# Nanobody edits against a DUF5071 domain-containing protein

The target was a DUF5071 domain-containing protein from Bacteroidota.

Target sequence: MQPQLPKHKGDLEAIADLKNYSYEQVKPIVPELLTWLQDLNWPVAGPIALYLQSIAKHITDDIIAILRGQDEVWKYWLVLVFGTNATAPIDPKLLAEFKRIATQPTKAEIAEETQELALEVIKKTKT

Starting nanobody, numbered sequentially along the chain: DVQLQASGGGSVQAGGSLRLSCVASQNIYDMGVMGWYRQVPGSQRERVALIASWGTNYAGSVEGRFTISRDNAKNSIYLQMNNLKPEDSAVYYCRAGLRDSYWGQGTQVTVSS

The predicted pose of the binder on its target:
């Protein structure tokens, strides 16, 4: 069975089996899966976020590309999902980008409260 | 469109407890992320707690004292606030989403020393 993308924000059936696929099986559609995290109100966003957390180590560069982009709400959600709510150690490259947001935020990152989330990521990752 | 109705605010002495409720006009299971925010006059609203299918998230200032929960059968989220402090005094708002966000009307919490 092949992994599928949602056809609309409520298409839970299309992604019902998503949790059963490996990174290698979803690799071609990871960028598209990440677009469904642009608004976590969407019914499909939660299950997709949980799945993407399980493969976070494989998709670090995809996440960072969004964090350096211009969609400020999307950036906020990615810091929350992969940062403040991370359940495993954060890849050092991704942590460096969270540190950049925490210590050298853009005006937009301050306005969207993404800096606040990044500061909490840094606080929680102390040893 | 989602309508959110918040309630449960009031006055309490420091160390006390309150429970806030937020009832949504549609099924909250399908709404993704919901949460509580608070605002003191002259300041920006700040995140207090978020809840979604993937878990919860708390602001550091309330962690360990506040608990967010949801009851899908009642179409509601809650904020249990324990060990309240004067700095917790604010208007509390419930929210659904960020990009296409929906806000409830605020409910006042006042904590006296």
């Amino acid at each position: 069975m092949q992994p599928q993308l949602p056809k609309h924000k409520g298409d839970l059936e299309a992604i019902a089996d998503l949790k059963n696929y490996s990174y290698e099986q979803v690799k071609p559609i990871v960028p598209e899966l990440l677009t469904w995290l642009q608004d976590l109100n969407w019914p499909v966003a939660g299950p997709i976020a949980l799945y993407l957390q399980s493969i976070a180590k494989h998709i670090t560069d995809d996440i960072i590309a969004i964090l350096r982009g211009q969609d400020e709400v999307w950036k906020y959600w990615l810091v929350l999902v992969f940062g403040t709510n991370a359940t495993a150690p954060i890849d050092p490259k991704l942590l460096a980008e969270f540190k950049r947001i925490a210590t050298q935020p853009t005006k937009a990152e301050i306005a969207e409260e993404t800096q606040e989330l990044a500061l909490e990521v840094i606080k929680k990752t102390k040893t | 469109d989602v309508q959110l109705q918040a309630s449960g605010g009031g006055s309490v002495q420091a160390g006390g407890s309150l429970r806030l409720s937020c009832v949504a006009s549609q099924n909250i299971y399908d709404m993704g992320v919901m949460g509580w925010y608070r605002q003191v006059p002259g300041s920006q609203r700040e995140r207090v707690a978020l809840i979604a299918s993937w878990g919860t998230n708390y602001a550091g200032s309330v962690e360990g004292r506040f608990t967010i929960s949801r009851d899908n059968a009642k179409n509601s989220i809650y904020l249990q606030m324990n060990n309240l402090k004067p700095e917790d005094s604010a208007v509390y708002y419930c929210r659904a989403g960020l990009r296409d966000s929906y806000w409830g009307q605020g409910t006042q919490v006042t904590v006296s020393s």

Every structure and binding outcome here came from prediction, and nothing was measured.

## CDR1 and CDR2

The first design, V33Q in the nanobody's CDR1, was predicted to impair binding severely compared with the starting sequence, which served as the reference until a design improved on it. V33 had rested against target L40 and W77, and with glutamine the nanobody could not be placed reliably. A longer, polar side chain probably suited that hydrophobic patch poorly.

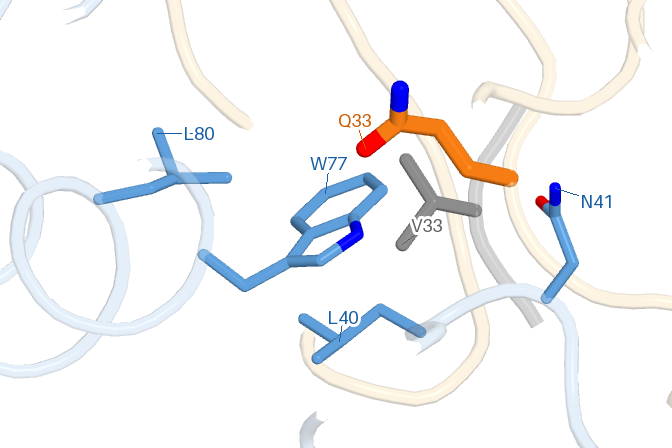
V33Q beside target L40, N41, W77 and L80, with the old side chain gray, the new one orange and target residues blue. These views use one predicted model apiece and draw its polar contacts as dashes; a bond that most other predictions lack is treated as absent in the text.

A59P, in CDR2, was predicted to impair binding. A59 had only grazed target E120, yet the proline version gave no dependable complex. With so little contact to lose, the cost may have come from proline constraining the backbone.

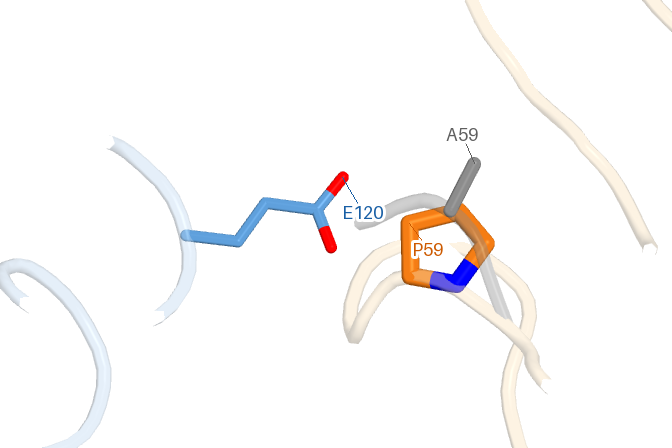
A59P near target E120.

The CDR2 edit N57S was predicted to impair binding greatly. The asparagine had hydrogen-bonded to T84 and N85 on a target helix, and without it the binding mode was uncertain. Serine can also form hydrogen bonds, but was probably too short to reach these partners.

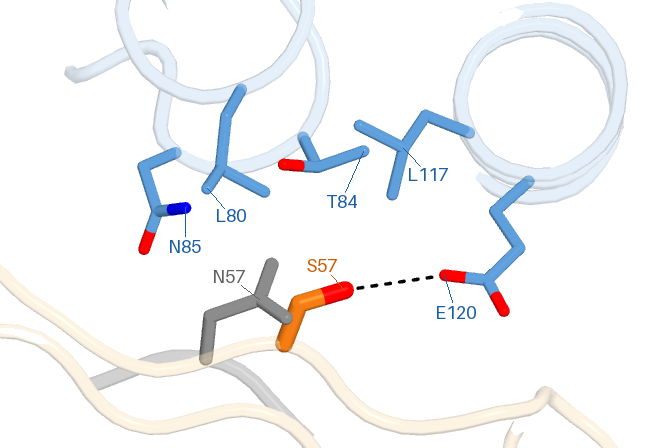
N57S with target L80, T84 and N85.

With S53Q, also in CDR2, predicted binding was impaired. S53 had lightly brushed target G46 and P47, and the edited nanobody found no convincing placement. Crowding by glutamine was possible, but the contacts did not establish a cause.

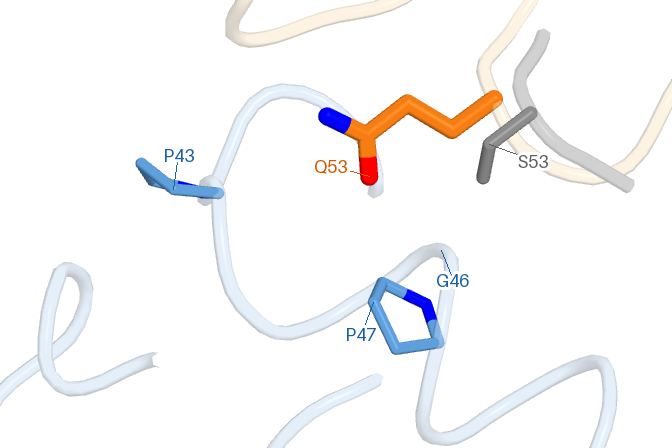
S53Q near target P43, G46 and P47.

Next door, W54I left predicted binding about the same. The tryptophan had lain against target L40, G46, L50 and L80. Isoleucine met target L50, L80, V81 and N85, while the nanobody's own L50 gained contact with target L80. A smaller hydrophobic residue apparently sufficed here, but the edit was not kept.

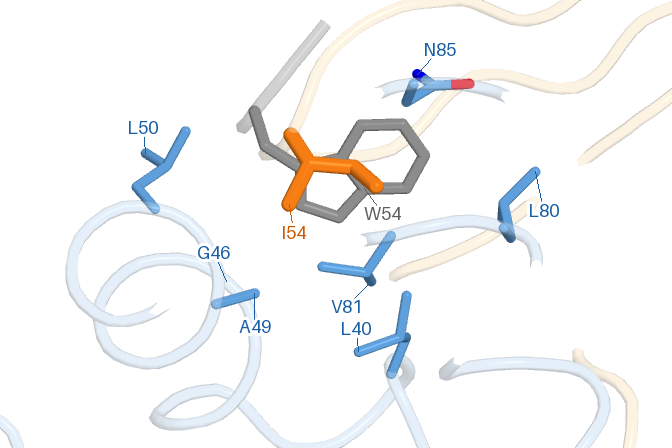
W54I among target L40, G46, L50, L80, V81 and N85.

Back in CDR1, V33S was predicted to impair binding sharply. No trustworthy complex emerged once valine's contacts with target L40 and W77 were removed. Since small serine fared as poorly as long glutamine, lost hydrophobic surface seemed a better explanation than size alone.

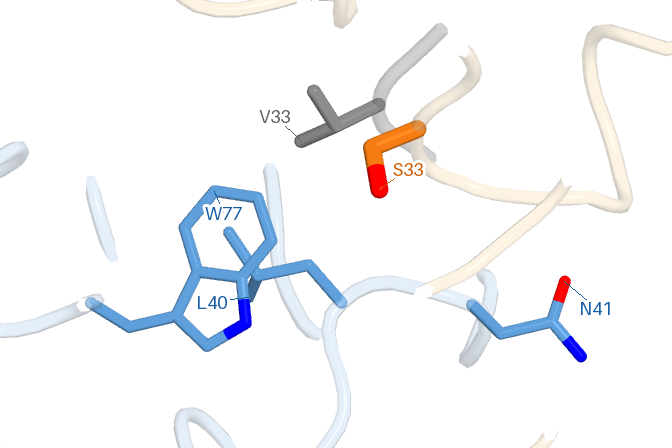
V33S beside target L40, N41 and W77.

## CDR3 and the CDR2 surface

In CDR3, R99H was predicted to impair binding. R99 had formed a salt bridge with target D71, hydrogen-bonded to the backbone of Q38 and leaned on V73. The histidine design could not be positioned with confidence. Being shorter and mostly uncharged, histidine was unlikely to reproduce those interactions.

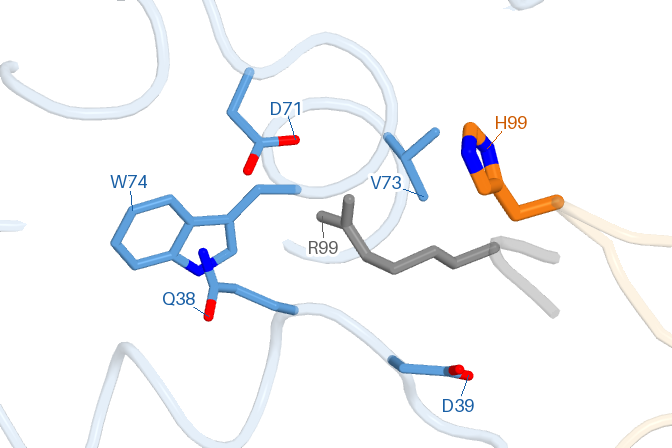
R99H with target Q38, D71 and V73.

The CDR2 edit A59S made no appreciable difference to predicted binding and was set aside. Serine skimmed target E120 just as alanine had. That tolerance suggested the earlier trouble at this position came from proline itself rather than from losing alanine.

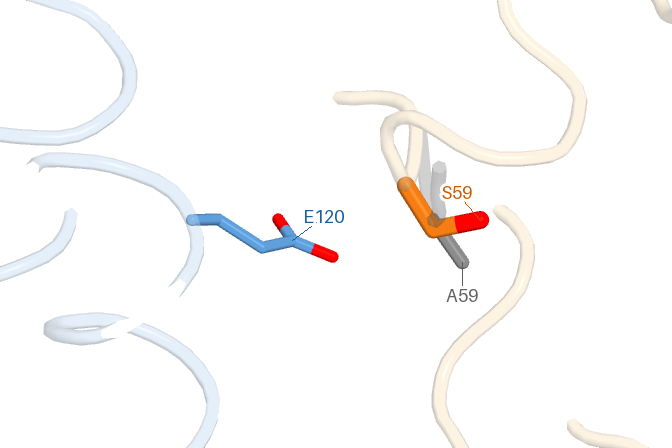
A59S near target E120.

A52M, in CDR2, was predicted to improve binding, and this design became the reference. Alanine had made no consistent contact with the target, whereas methionine reached target L80. Its long, flexible, nonpolar side chain probably covered hydrophobic surface that a methyl group had left unused.

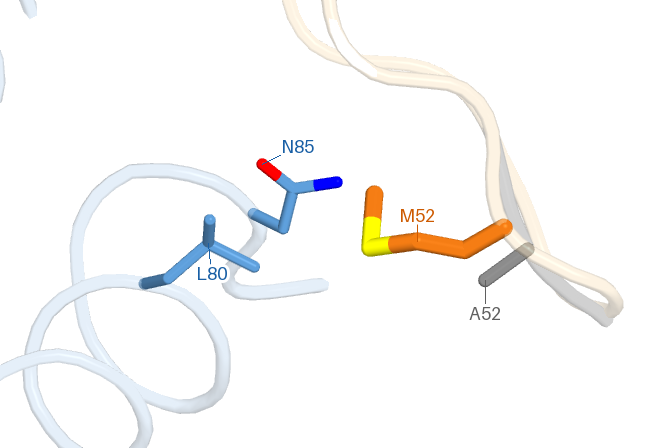
A52M with target L80 and N85.

On the new reference, the CDR3 edit D100E left predicted binding essentially unchanged and was not retained. Neither acidic residue engaged the target steadily. A salt bridge appeared between nanobody framework residue R47 and target E116, with no evident benefit.

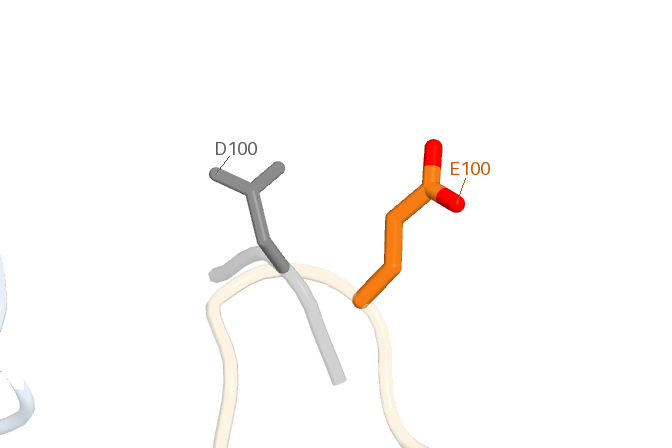
D100E, with no target residue close enough to draw.

W54T was predicted to impair binding heavily. In this reference, W54 of CDR2 sat against target G46, A49, L50 and V81, while threonine yielded no reliable arrangement. Threonine branches like the tolerated isoleucine but is smaller and carries a hydroxyl, so this site probably needed more nonpolar bulk.

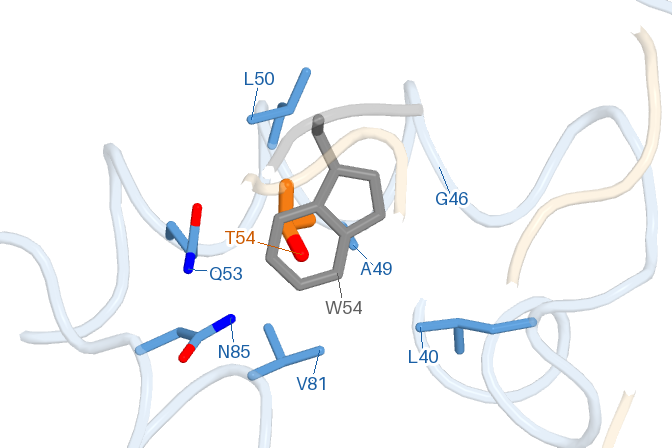
W54T among target G46, A49, L50 and V81.

The CDR3 edit R99K was predicted to impair binding. Lysine still lay against target V73, but lost both the salt bridge to D71 and the hydrogen bond to the Q38 backbone. Positive charge alone therefore seemed insufficient. Arginine's reach and broad guanidinium group, which both lysine and histidine lack, likely let it engage those partners together.

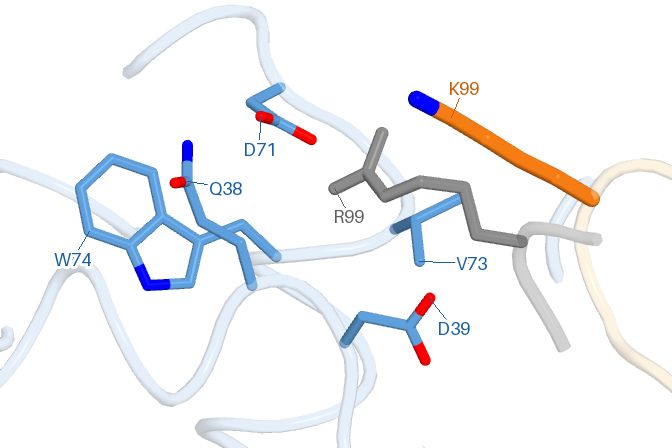
R99K with target Q38, D71 and V73.

## Around target L40 and N41

For V33H in CDR1, the prediction was impaired binding. Histidine kept contact with target W77 and added a backbone hydrogen bond to N41, and nanobody R47 again paired with target E116. Valine's contact with target L40 was gone, however, and the new polar interactions apparently did not make up for it.

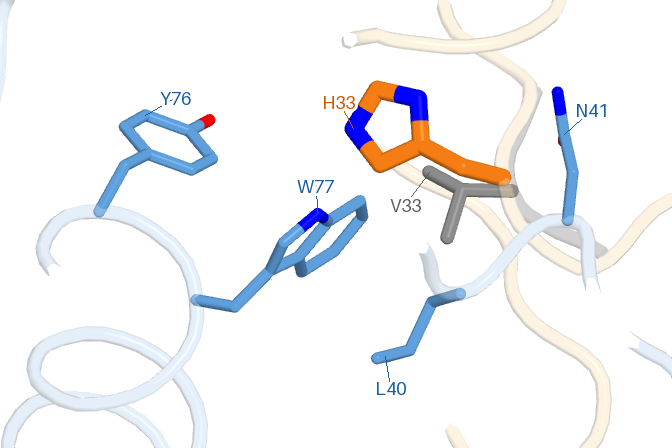
V33H beside target L40, N41, Y76 and W77.

W54F in CDR2 was predicted to improve binding, and it joined A52M in the reference. Phenylalanine kept target A49, L50 and V81, gave up G46 and picked up L40 and L80. The smaller, wholly nonpolar ring seemed to settle better among these aliphatic side chains. The bridge from nanobody R47 to target E116 also appeared.

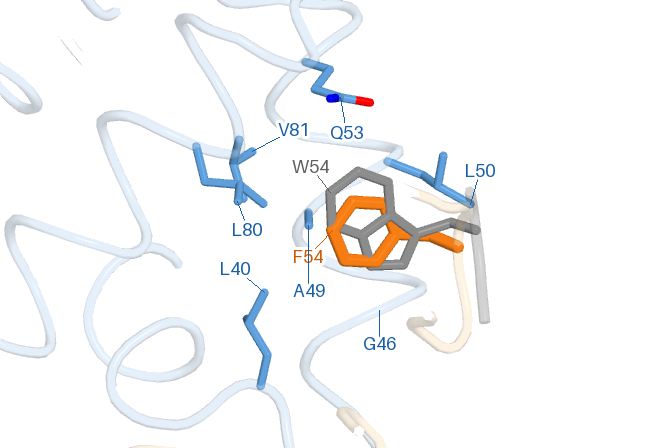
W54F among target L40, G46, A49, L50, L80 and V81.

Predicted binding held steady with G32S in CDR1, so glycine stayed. G32 had only brushed target L40 and N41, whereas serine pressed against N41 and hydrogen-bonded to its backbone. Meanwhile, nanobody R47 lost target E116. The extra contact with this target loop brought no net gain.

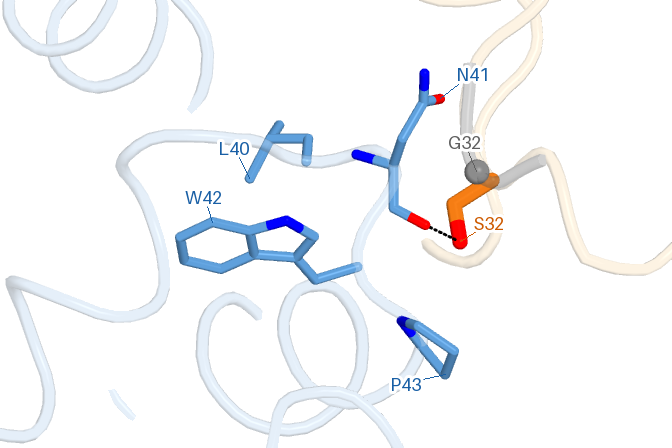
G32S near target L40, N41, W42 and P43.

F54L was also predicted to leave binding much as it was, and the reference kept F54. Leucine retained target L40 and L50 and exchanged A49, L80 and V81 for N85. Elsewhere, nanobody R99 gained target D39 and nanobody R47 lost target E116. As with isoleucine, hydrophobic bulk appeared to matter more than an aromatic ring.

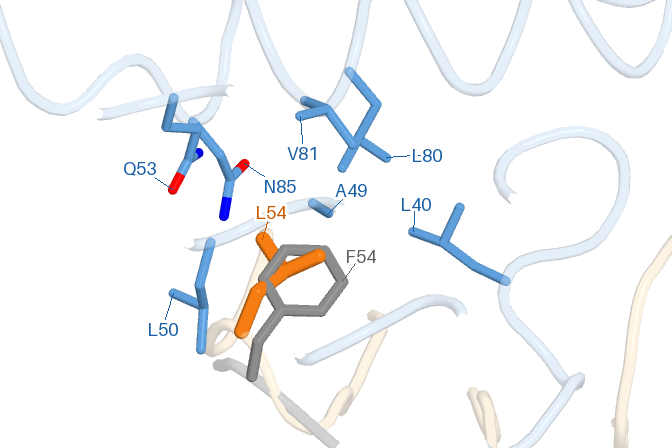
F54L among target L40, A49, L50, L80, V81 and N85.

## Along the target from V73 to N85

N57S, now made alongside A52M and W54F, was predicted to impair binding. This time the complex could be modelled, and the hydrogen bonds to target T84 and N85 were missing. Serine made only glancing contact with target L80, L117 and E120. Nanobody F54 gained contact with target N85, but that apparently could not replace the asparagine's amide.

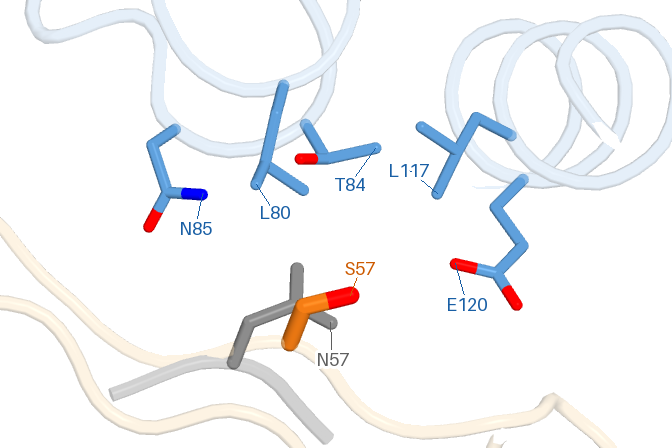
N57S with target L80, T84, N85, L117 and E120.

L98A in CDR3 was predicted to improve binding greatly and was carried into the reference. Leucine had touched target V73, Y76 and W77, while alanine sat against L40 and W77 and made a backbone hydrogen bond to W77. Nanobody L50 also reached target W77, and nanobody R99 reached target D39, although R47's bridge to target E116 disappeared. Trimming the side chain plausibly let the loop sit closer, benefiting its backbone and nearby residues.

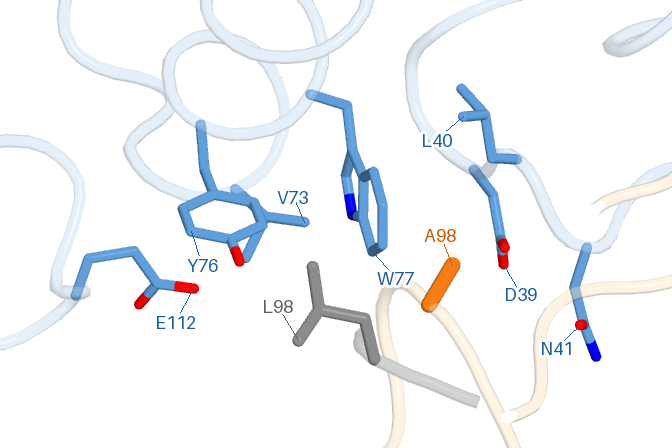
L98A with target D39, L40, V73, Y76 and W77.

The CDR1 edit V33N was predicted to impair binding. Asparagine preserved the contact with target W77 and the backbone hydrogen bond to N41, which valine also made in this reference, but it lost L40. New contacts from nanobody A98 to target D39 and from nanobody R99 to target Q38 did not compensate. As with histidine, the likely cost was the missing nonpolar contact.

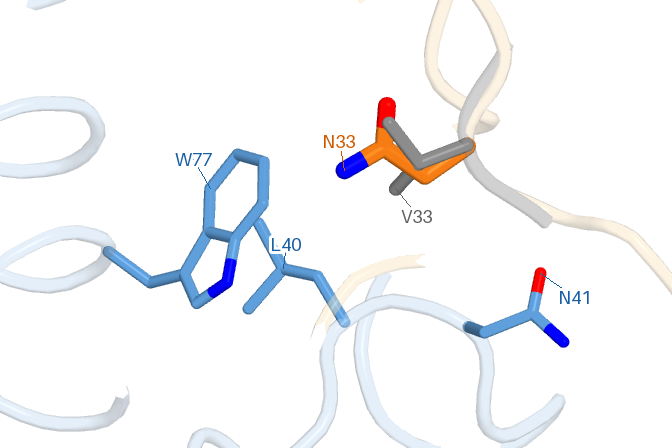
V33N beside target L40, N41 and W77.

## The interface as a whole

The best design combined A52M, W54F and L98A, and was predicted to bind far better than the starting nanobody.

Final sequence: DVQLQASGGGSVQAGGSLRLSCVASQNIYDMGVMGWYRQVPGSQRERVALIMSFGTNYAGSVEGRFTISRDNAKNSIYLQMNNLKPEDSAVYYCRAGARDSYWGQGTQVTVSS

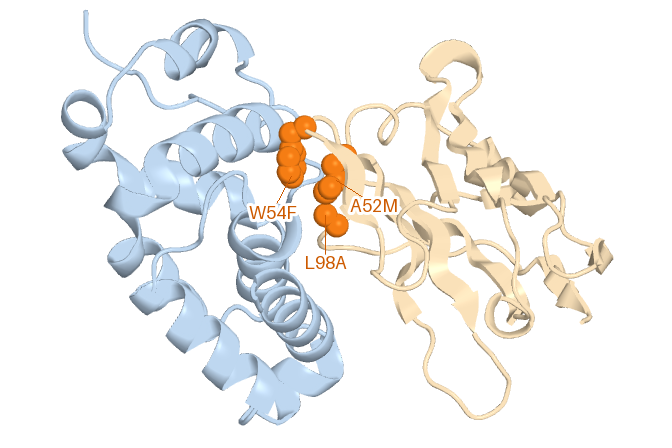
The final complex, with the target pale blue, the nanobody pale orange and the side chains changed by A52M, W54F and L98A as orange spheres.

The predictions favored a binder that covered the target's hydrophobic surface around L40, W77, L80 and V81 with nonpolar side chains of suitable size. On the nanobody, that meant valine at 33, methionine at 52 to reach target L80, and a small alanine at 98, where the backbone could bond to target W77. Position 54 favored a sizeable hydrophobic residue, with phenylalanine ahead of tryptophan and leucine about level with phenylalanine.

Around that core, the predictions favored specific polar groups: asparagine at 57 for target T84 and N85, and arginine at 99 for target D71 and the Q38 backbone. Framework R47 paired with target E120 in both the starting and final designs but was never edited, and its bridge to target E116 came and went without tracking the outcome. Mild edits at nanobody positions 32, 59 and 100 made little predicted difference.

The edits to avoid, by these predictions, were polar residues at 33, threonine at 54, serine at 57, lysine or histidine at 99, glutamine at 53 and proline at 59.